Student: The target is an anti-sigma factor antagonist family protein, or one domain of it, from unclassified Candidatus Sulfopaludibacter. Where does our nanobody sit?

Tutor: On a mostly helical surface with hydrophobic, polar and basic side chains. Every structure and outcome here is computed, and none is an experimental finding.

Student: Numbering is sequential along each chain, with no antibody scheme. The target is: MSNTTITRKDHQAIVQPAGDVVAAQVPELRSALRGAIAEGAREMTLDFSRVRMVDSTGLGLLISAHNSVRKAGGCLSVIHASREILELFQSMRIHQHFSVAGDPAEER

The starting nanobody is: QVQLVESGGGLVQPGGSLRLSCAASGFTFSKYFMNWYRQVPGQGLEWVTSIDPDGSTYYADSVKGRFTVSRDNPKSTVSLQMNSLKPEDTGVYYCMADNWDEPDFEHWGQGTQVTVSS

A model of the two together, with the target as the first chain:
């Protein structure tokens, strides 16, 4: 299933997973992220509009992606995270490693 | 052949300390991000800490200030000093190496048991 959406412009990439970032989806998402970095993406934005859950395997992927983008001289961020995901990331302090933002309505 | 071998686990009382070690072979260690994960009983795998090739470190907030990760590239080892241990630190600790530039991009160790109990 190749439902991850990637938008590229110069050194920027916006990657939108088609659904939850969980073990079953990690291989496809990892492949998409690795490809974007190999093609020159350095400002990587993960759009979580369609993501309702991130399991611990998904968290590991996000750390690996962050490390890989930083190695290439870039940065990773997450946008449109649901309130549940923002709370998860805050409780685990993931947001201290890379930027995580929700929708204005979800942040209320 | 790639190998990651963890050691240093054991039984310790709350407030105690342990030092874990991970010996790596079969790949170019200095090019890999090194990670520690833990499997807590009844829960999924939890990221604990990472250290990149240049020595920059990242910690889960639950361990920040108590755990220190380090690496020795010439000896192909990564270490985790765990101080002020709490019962919630109990679990199997895994060493993981990743480098997304390689086709075989991640390698996992077998794990070492850490038990914090009075």
């Amino acid at each position: 299933m190749s439902n991850t959406t990637i938008t590229r412009k110069d050194h920027q990439a916006i990657v939108q997973p088609a659904g939850d970032v969980v073990a079953a989806q990690v291989p496809e998402l990892r492949s998409a992220l690795r490809g974007a970095i190999a093609e020159g993406a350095r400002e990587m934005t993960l759009d979580f509009s369609r993501v309702r859950m991130v399991d611990s395997t998904g968290l590991g992927l996000l750390i690996s992606a962050h490390n890989s983008v930083r190695k290439a001289g870039g940065c990773l961020s997450v946008i449109h995270a649901s309130r549940e995901i923002l709370e998860l990331f805050q409780s685990m302090r993931i947001h201290q490693h890379f930027s995580v933002a929700g929708d204005p309505a979800e942040e209320r | 052949q790639v190998q990651l071998v963890e050691s240093g686990g054991g039984l310790v009382q709350p407030g105690g300390s342990l030092r874990l070690s991970c010996a790596a072979s079969g790949f170019t260690f200095s090019k890999y991000f090194m990670n520690w994960y833990r499997q807590v009983p009844g829960q999924g795998l939890e990221w604990v800490t990472s250290i990149d090739p240049d020595g920059s470190t990242y910690y889960a907030d639950s361990v920040k200030g108590r755990f220190t990760v380090s690496r020795d590239n010439p000896k192909s080892t990564v270490s985790l000093q765990m101080n002020s241990l709490k019962p919630e630190d109990t679990g199997v600790y895994y060493c993981m190496a990743d480098n997304w530039d390689e086709p075989d991009f991640e390698h996992w160790g077998q794990g070492t048991q850490v038990t914090v109990s009075s």

Consider N35Y/D98S/W100N/D101V. Does it raise, lower or preserve binding?

Tutor: It lowers predicted binding sharply, leaving no reliable pose. Originally, binder W100 in CDR3 nestles among target residues including L33, I37 and L61, while binder D98 hydrogen-bonds to target S64 and D101 pairs with target K71. Binder N35 in CDR1 only grazes the target. Losing the large tryptophan is a plausible cause, but no mutation is isolated.

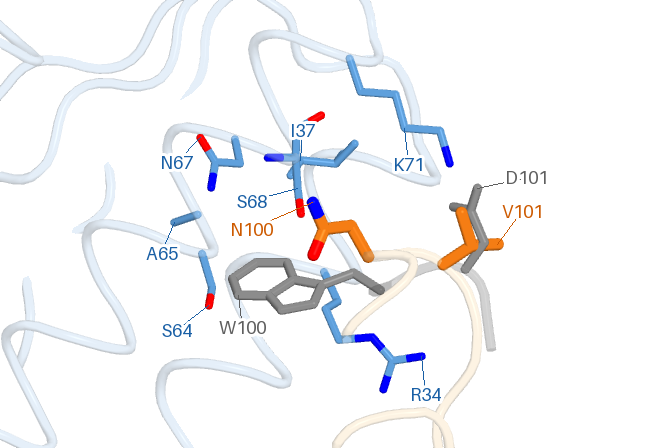
W100N/D101V on the earlier pose near target I37, S64 and K71, with old side chains gray, new ones orange and target residues blue. These views use one predicted model apiece and draw its polar contacts as dashes; the text goes by what most predictions agree on, which may be fewer bonds.

Student: Should I prioritize F33Y/D52F/Y59G/N99S?

Tutor: No, predicted binding falls, again without a dependable pose. In the baseline, binder F33 rests on target N67 and K71, and N99 brushes K71. In CDR2, D52 forms a salt bridge with target R70, and Y59's backbone bonds to target H97. Removing the acid may hurt, but the mutations can't be separated.

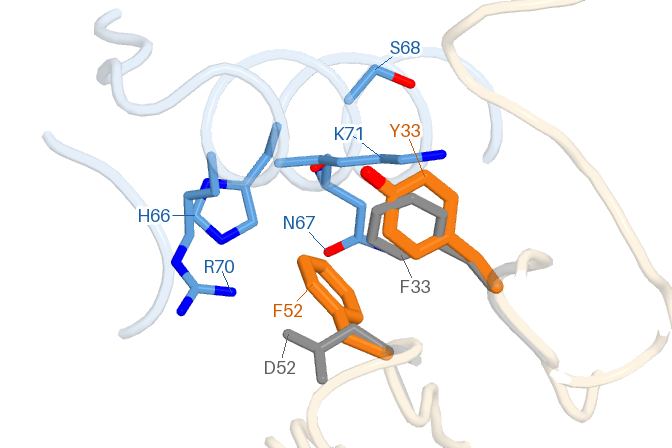
F33Y/D52F on the earlier pose, near target N67, R70 and K71.

Student: Is F33Q predicted to strengthen or weaken binding?

Tutor: To strengthen it. The ring lying against target N67 and K71 becomes an amide that hydrogen-bonds to target S64, which probably suits this polar patch. Binder D54 also gains a salt bridge to target R70, though E106 loses one to target R30. This becomes the baseline.

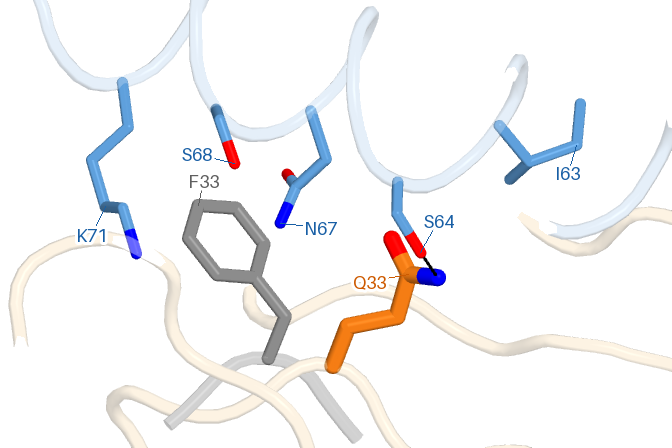
F33Q near target S64, N67 and K71.

Student: Does E102M impair binding?

Tutor: Yes, in the prediction. This CDR3 position bonds to target R34 through its backbone either way, so that contact doesn't explain the drop. Perhaps negative charge helps near the arginine.

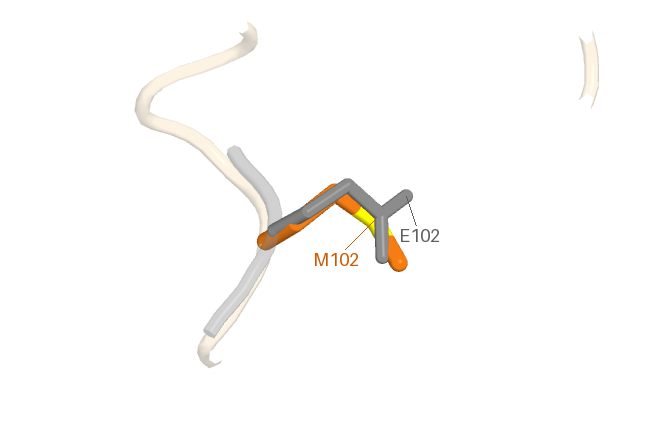
E102M, with no target residue close enough to show.

Student: Consider P103M next door. What happens to binding?

Tutor: Predicted binding drops steeply, and no convincing pose remains. The binder's proline only skims target R34, so its contacts leave this unexplained.

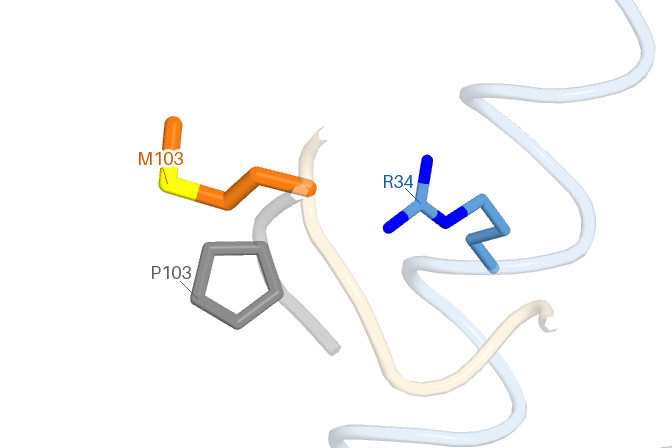
P103M beside target R34.

Student: Is P53D worth prioritizing?

Tutor: Yes, predicted binding rises. The CDR2 proline has no stable contact, whereas aspartate forms a salt bridge with target R70, and binder D54 loses its own. The acid may be better placed at 53. We carry P53D forward.

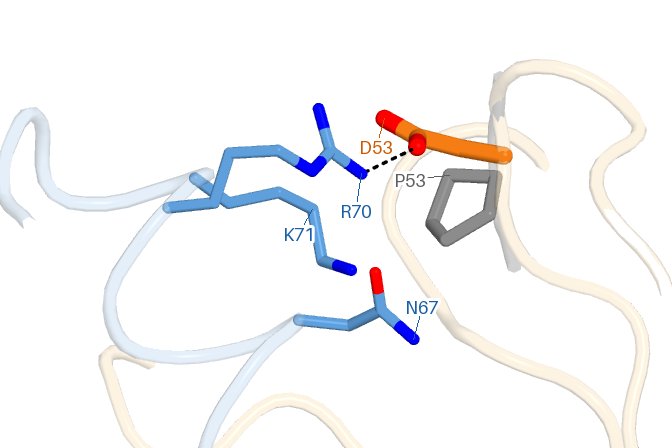
P53D near target N67, R70 and K71.

Student: Is D52G/F105W expected to strengthen or weaken binding?

Tutor: To strengthen it. Glycine gives up binder D52's salt bridge to target R70, but binder D54 regains one and D53 adds one to target K71. In CDR3, phenylalanine touches target R34, while tryptophan covers both R30 and R34. Broad rings suit arginines, though either mutation could be responsible. Both join the baseline.

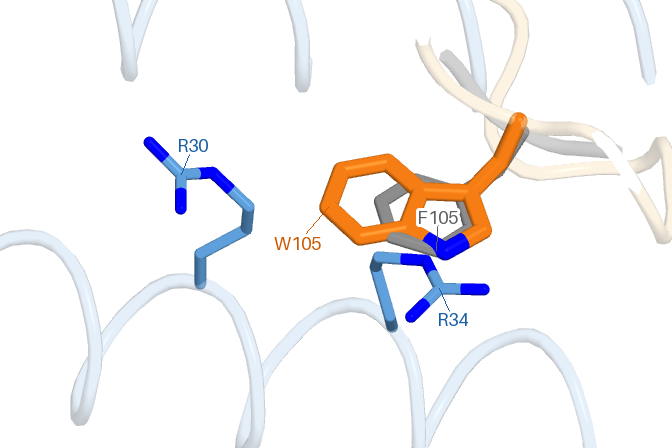
F105W beside target R30 and R34.

Student: Does Y59R impair binding?

Tutor: No, predicted binding is left intact. Both binder residues only graze target M92, so little seems at stake. The baseline stays.

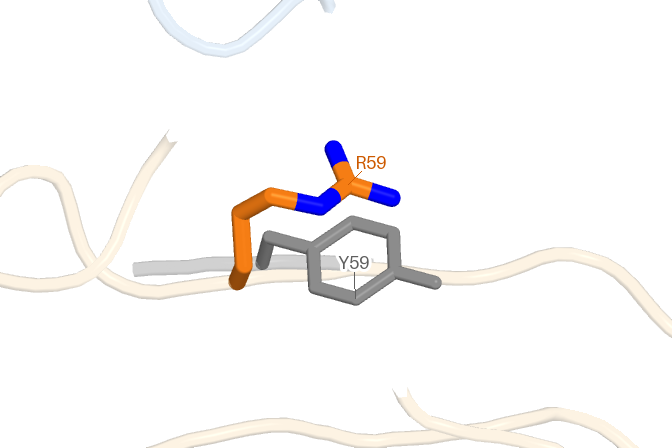
Y59R, with no target residue near enough to draw.

Student: Consider Y58L/Y59R. Is binding raised, lowered or preserved?

Tutor: Lowered, by prediction. Binder Y58 in CDR2 lies against target I63, H66, N67 and H97, hydrogen-bonding to H66 and N67. Leucine touches I63, I94 and H97 but leaves those polar partners. Since Y59R alone is neutral, leucine is the likelier cause.

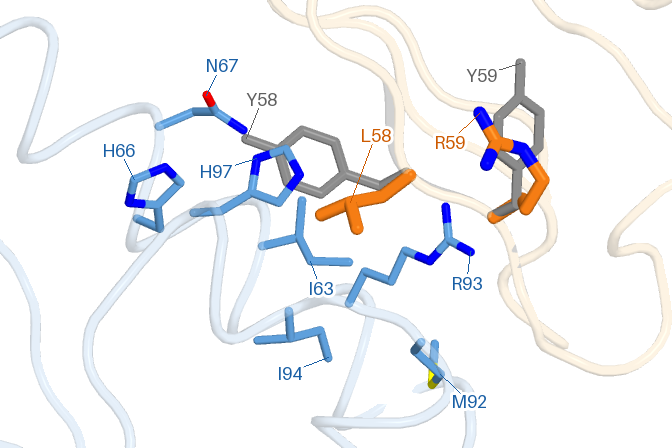
Y58L/Y59R near target I63, H66, N67 and H97.

Student: Should I prioritize Y58F?

Tutor: There's no particular reason to, as predicted binding is about the same. Phenylalanine keeps target I63 and H97 but loses the hydrogen bonds. Those seem dispensable, so leucine's problem in this baseline may be shape. Tyrosine stays.

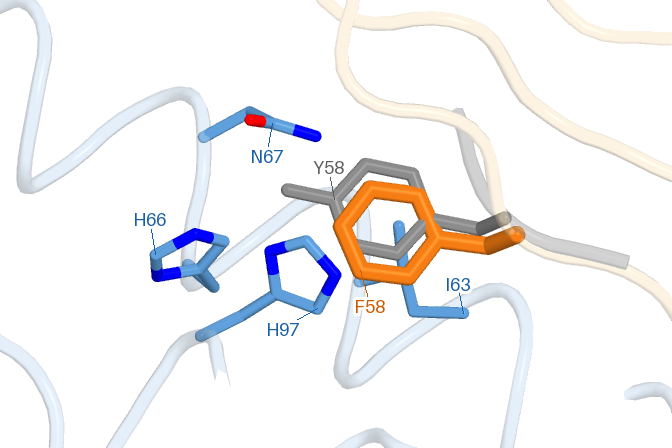
Y58F near target I63, H66, N67 and H97.

Student: Is S56E/T57E/Y58I/D98E predicted to strengthen or weaken binding?

Tutor: To strengthen it. Binder S56 in CDR2 scarcely reaches target H97, but glutamate hydrogen-bonds to target H66 and H97 and pairs with R70. Binder I58 keeps target I63 and H97, position 57 stays marginal, and E98 still bonds to target S64. Binder D53 trades its salt bridges for a hydrogen bond to target N67. E56 may make the ring at 58 unnecessary, but the credit can't be assigned. All four enter the baseline.

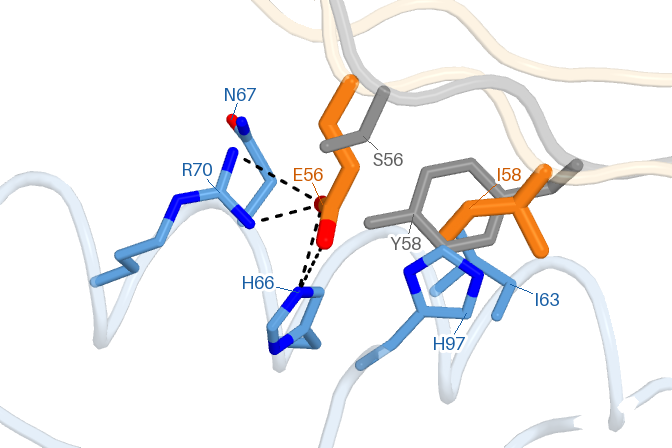
S56E and Y58I near target I63, H66, R70 and H97.

Student: Does D53W impair binding?

Tutor: No, computed binding holds steady. Aspartate bonds to target N67 and touches K71, while tryptophan bonds to N67's backbone and lies against R70 and K71. Charge seems optional here now, perhaps because binder D54 and E56 both pair with R70. We keep aspartate.

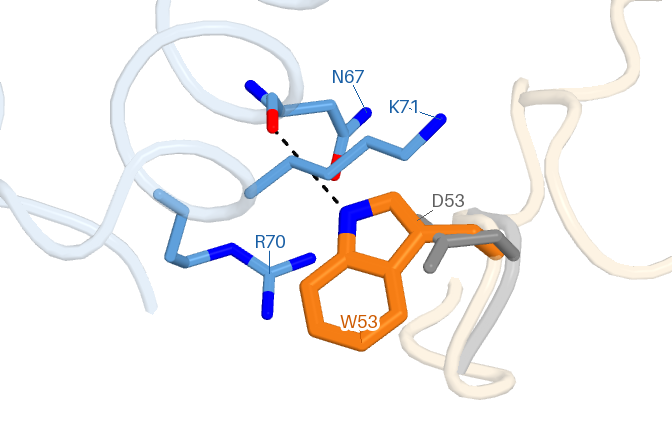
D53W near target N67, R70 and K71.

Student: Consider P103S. What does it do to binding?

Tutor: It's predicted to preserve it. Serine, like proline, just brushes target R34. Proline therefore seems inessential, and the earlier drop may reflect something about methionine. The baseline is unchanged.

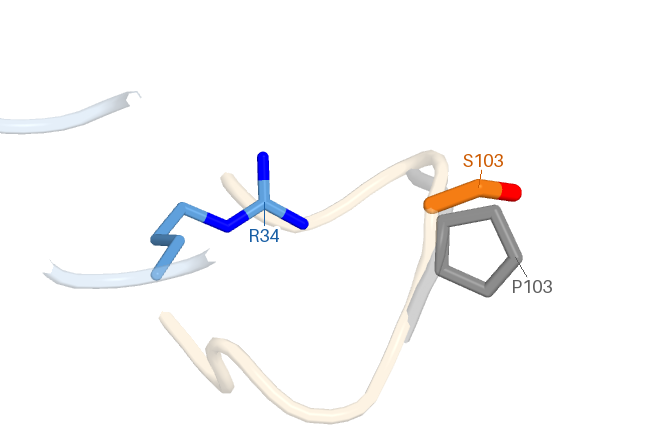
P103S beside target R34.

Student: Should D101E be a priority?

Tutor: Not especially, since predicted binding is unchanged. The longer acid rests on target K71, which aspartate now only grazes. Binder D53 gains a salt bridge to that lysine while N99 loses its hydrogen bond, possibly an even trade. We keep D101.

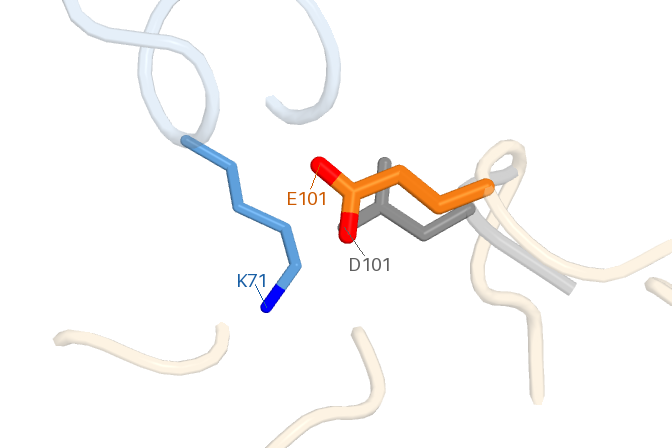
D101E beside target K71.

Student: Would Q33F/I58Y strengthen or weaken binding?

Tutor: It's predicted to weaken it. Both restored rings touch more: binder F33 adds target I63 and S64, and Y58 bonds to target H66. But binder E56 loses H66, and D53 loses its bond to target N67. The rings may displace useful polar contacts.

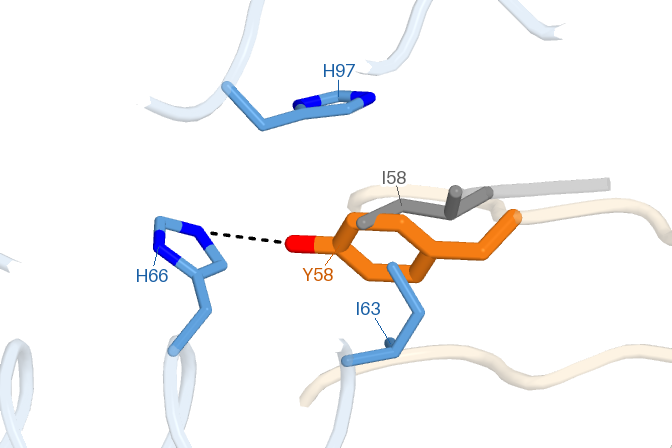
I58Y near target I63, H66 and H97.

Student: Does K31E/Q33R impair binding?

Tutor: Yes, severely in the prediction. Binder position 31 in CDR1 keeps its backbone bond to target K71, and R33 touches target I63 as well as N67, so the contacts don't explain it. Arginine may be unwelcome near basic target R70 and K71, but neither mutation appears alone.

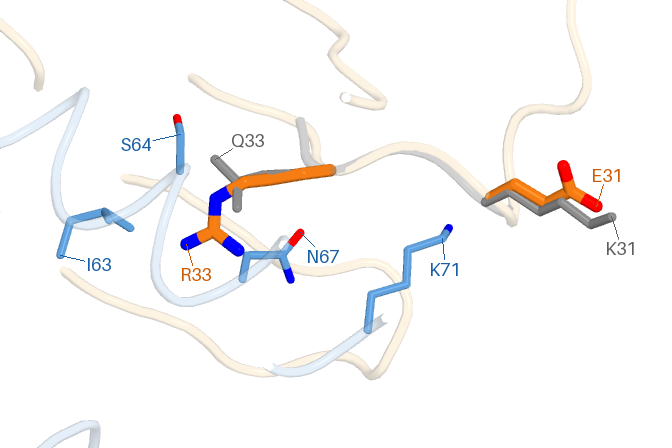
K31E/Q33R near target I63, N67 and K71.

Student: Consider D53P/I58L/Y59T/P103Q. Does it raise, lower or preserve binding?

Tutor: It lowers predicted binding. Proline gives up binder D53's contacts with target N67 and K71, and binder K31 loses its bond to K71. Leucine keeps target I63 and H97, while binder positions 59 and 103 stay peripheral. Proline is the natural suspect given P53D's earlier gain, but that's an inference.

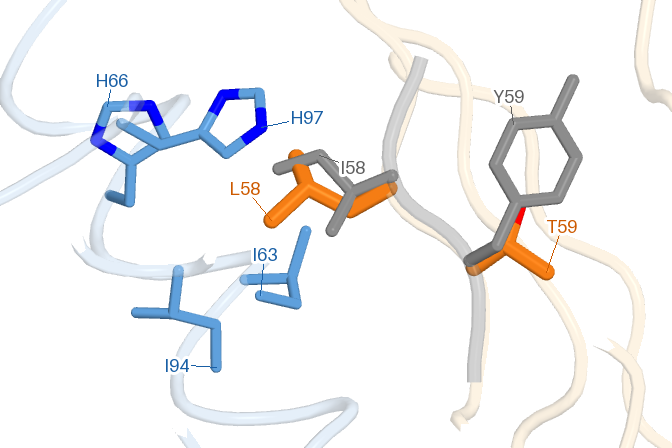
I58L/Y59T near target I63, H66, I94 and H97.

Student: Which design comes out best?

Tutor: The baseline from round 11, carrying F33Q/D52G/P53D/S56E/T57E/Y58I/D98E/F105W. It has a confidently modelled interface and is predicted to bind far better than the start.

Its sequence is: QVQLVESGGGLVQPGGSLRLSCAASGFTFSKYQMNWYRQVPGQGLEWVTSIGDDGEEIYADSVKGRFTVSRDNPKSTVSLQMNSLKPEDTGVYYCMAENWDEPDWEHWGQGTQVTVSS

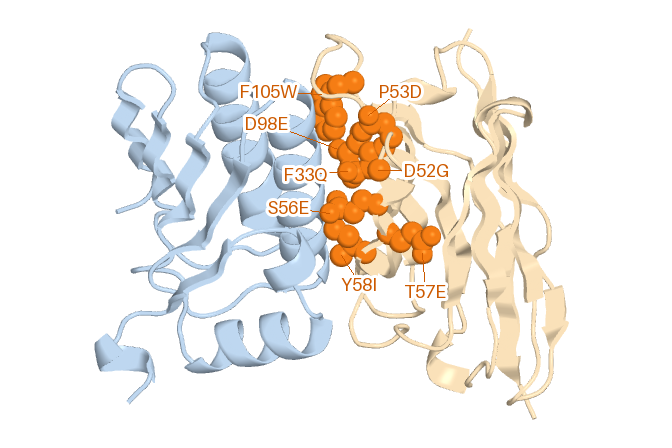
The final complex, with the target pale blue, the binder pale orange and side chains that differ from the start as orange spheres.

Student: So what does this target want from a binder?

Tutor: The predictions favor large aromatics in CDR3, with W100 among target L33, I37 and L61, and W105 across target R30 and R34. Framework W47 covers target L59, G60, I63 and M92, and a hydrophobic residue at binder 58 meets target I63 and H97.

Around these, they favor polar partners: binder Q33 by target N67, an acid at 98 for target S64, and acids at 54 and 56 for target R70, with E56 also bonding to target H66 and H97. Binder 53 accepts aspartate or tryptophan, both reaching target N67 and K71.

They argue against proline at binder 53 and methionine at 102 or 103. Less certainly, because these come in combinations, avoid shrinking W100, putting arginine at 33, or restoring the rings at 33 and 58 together.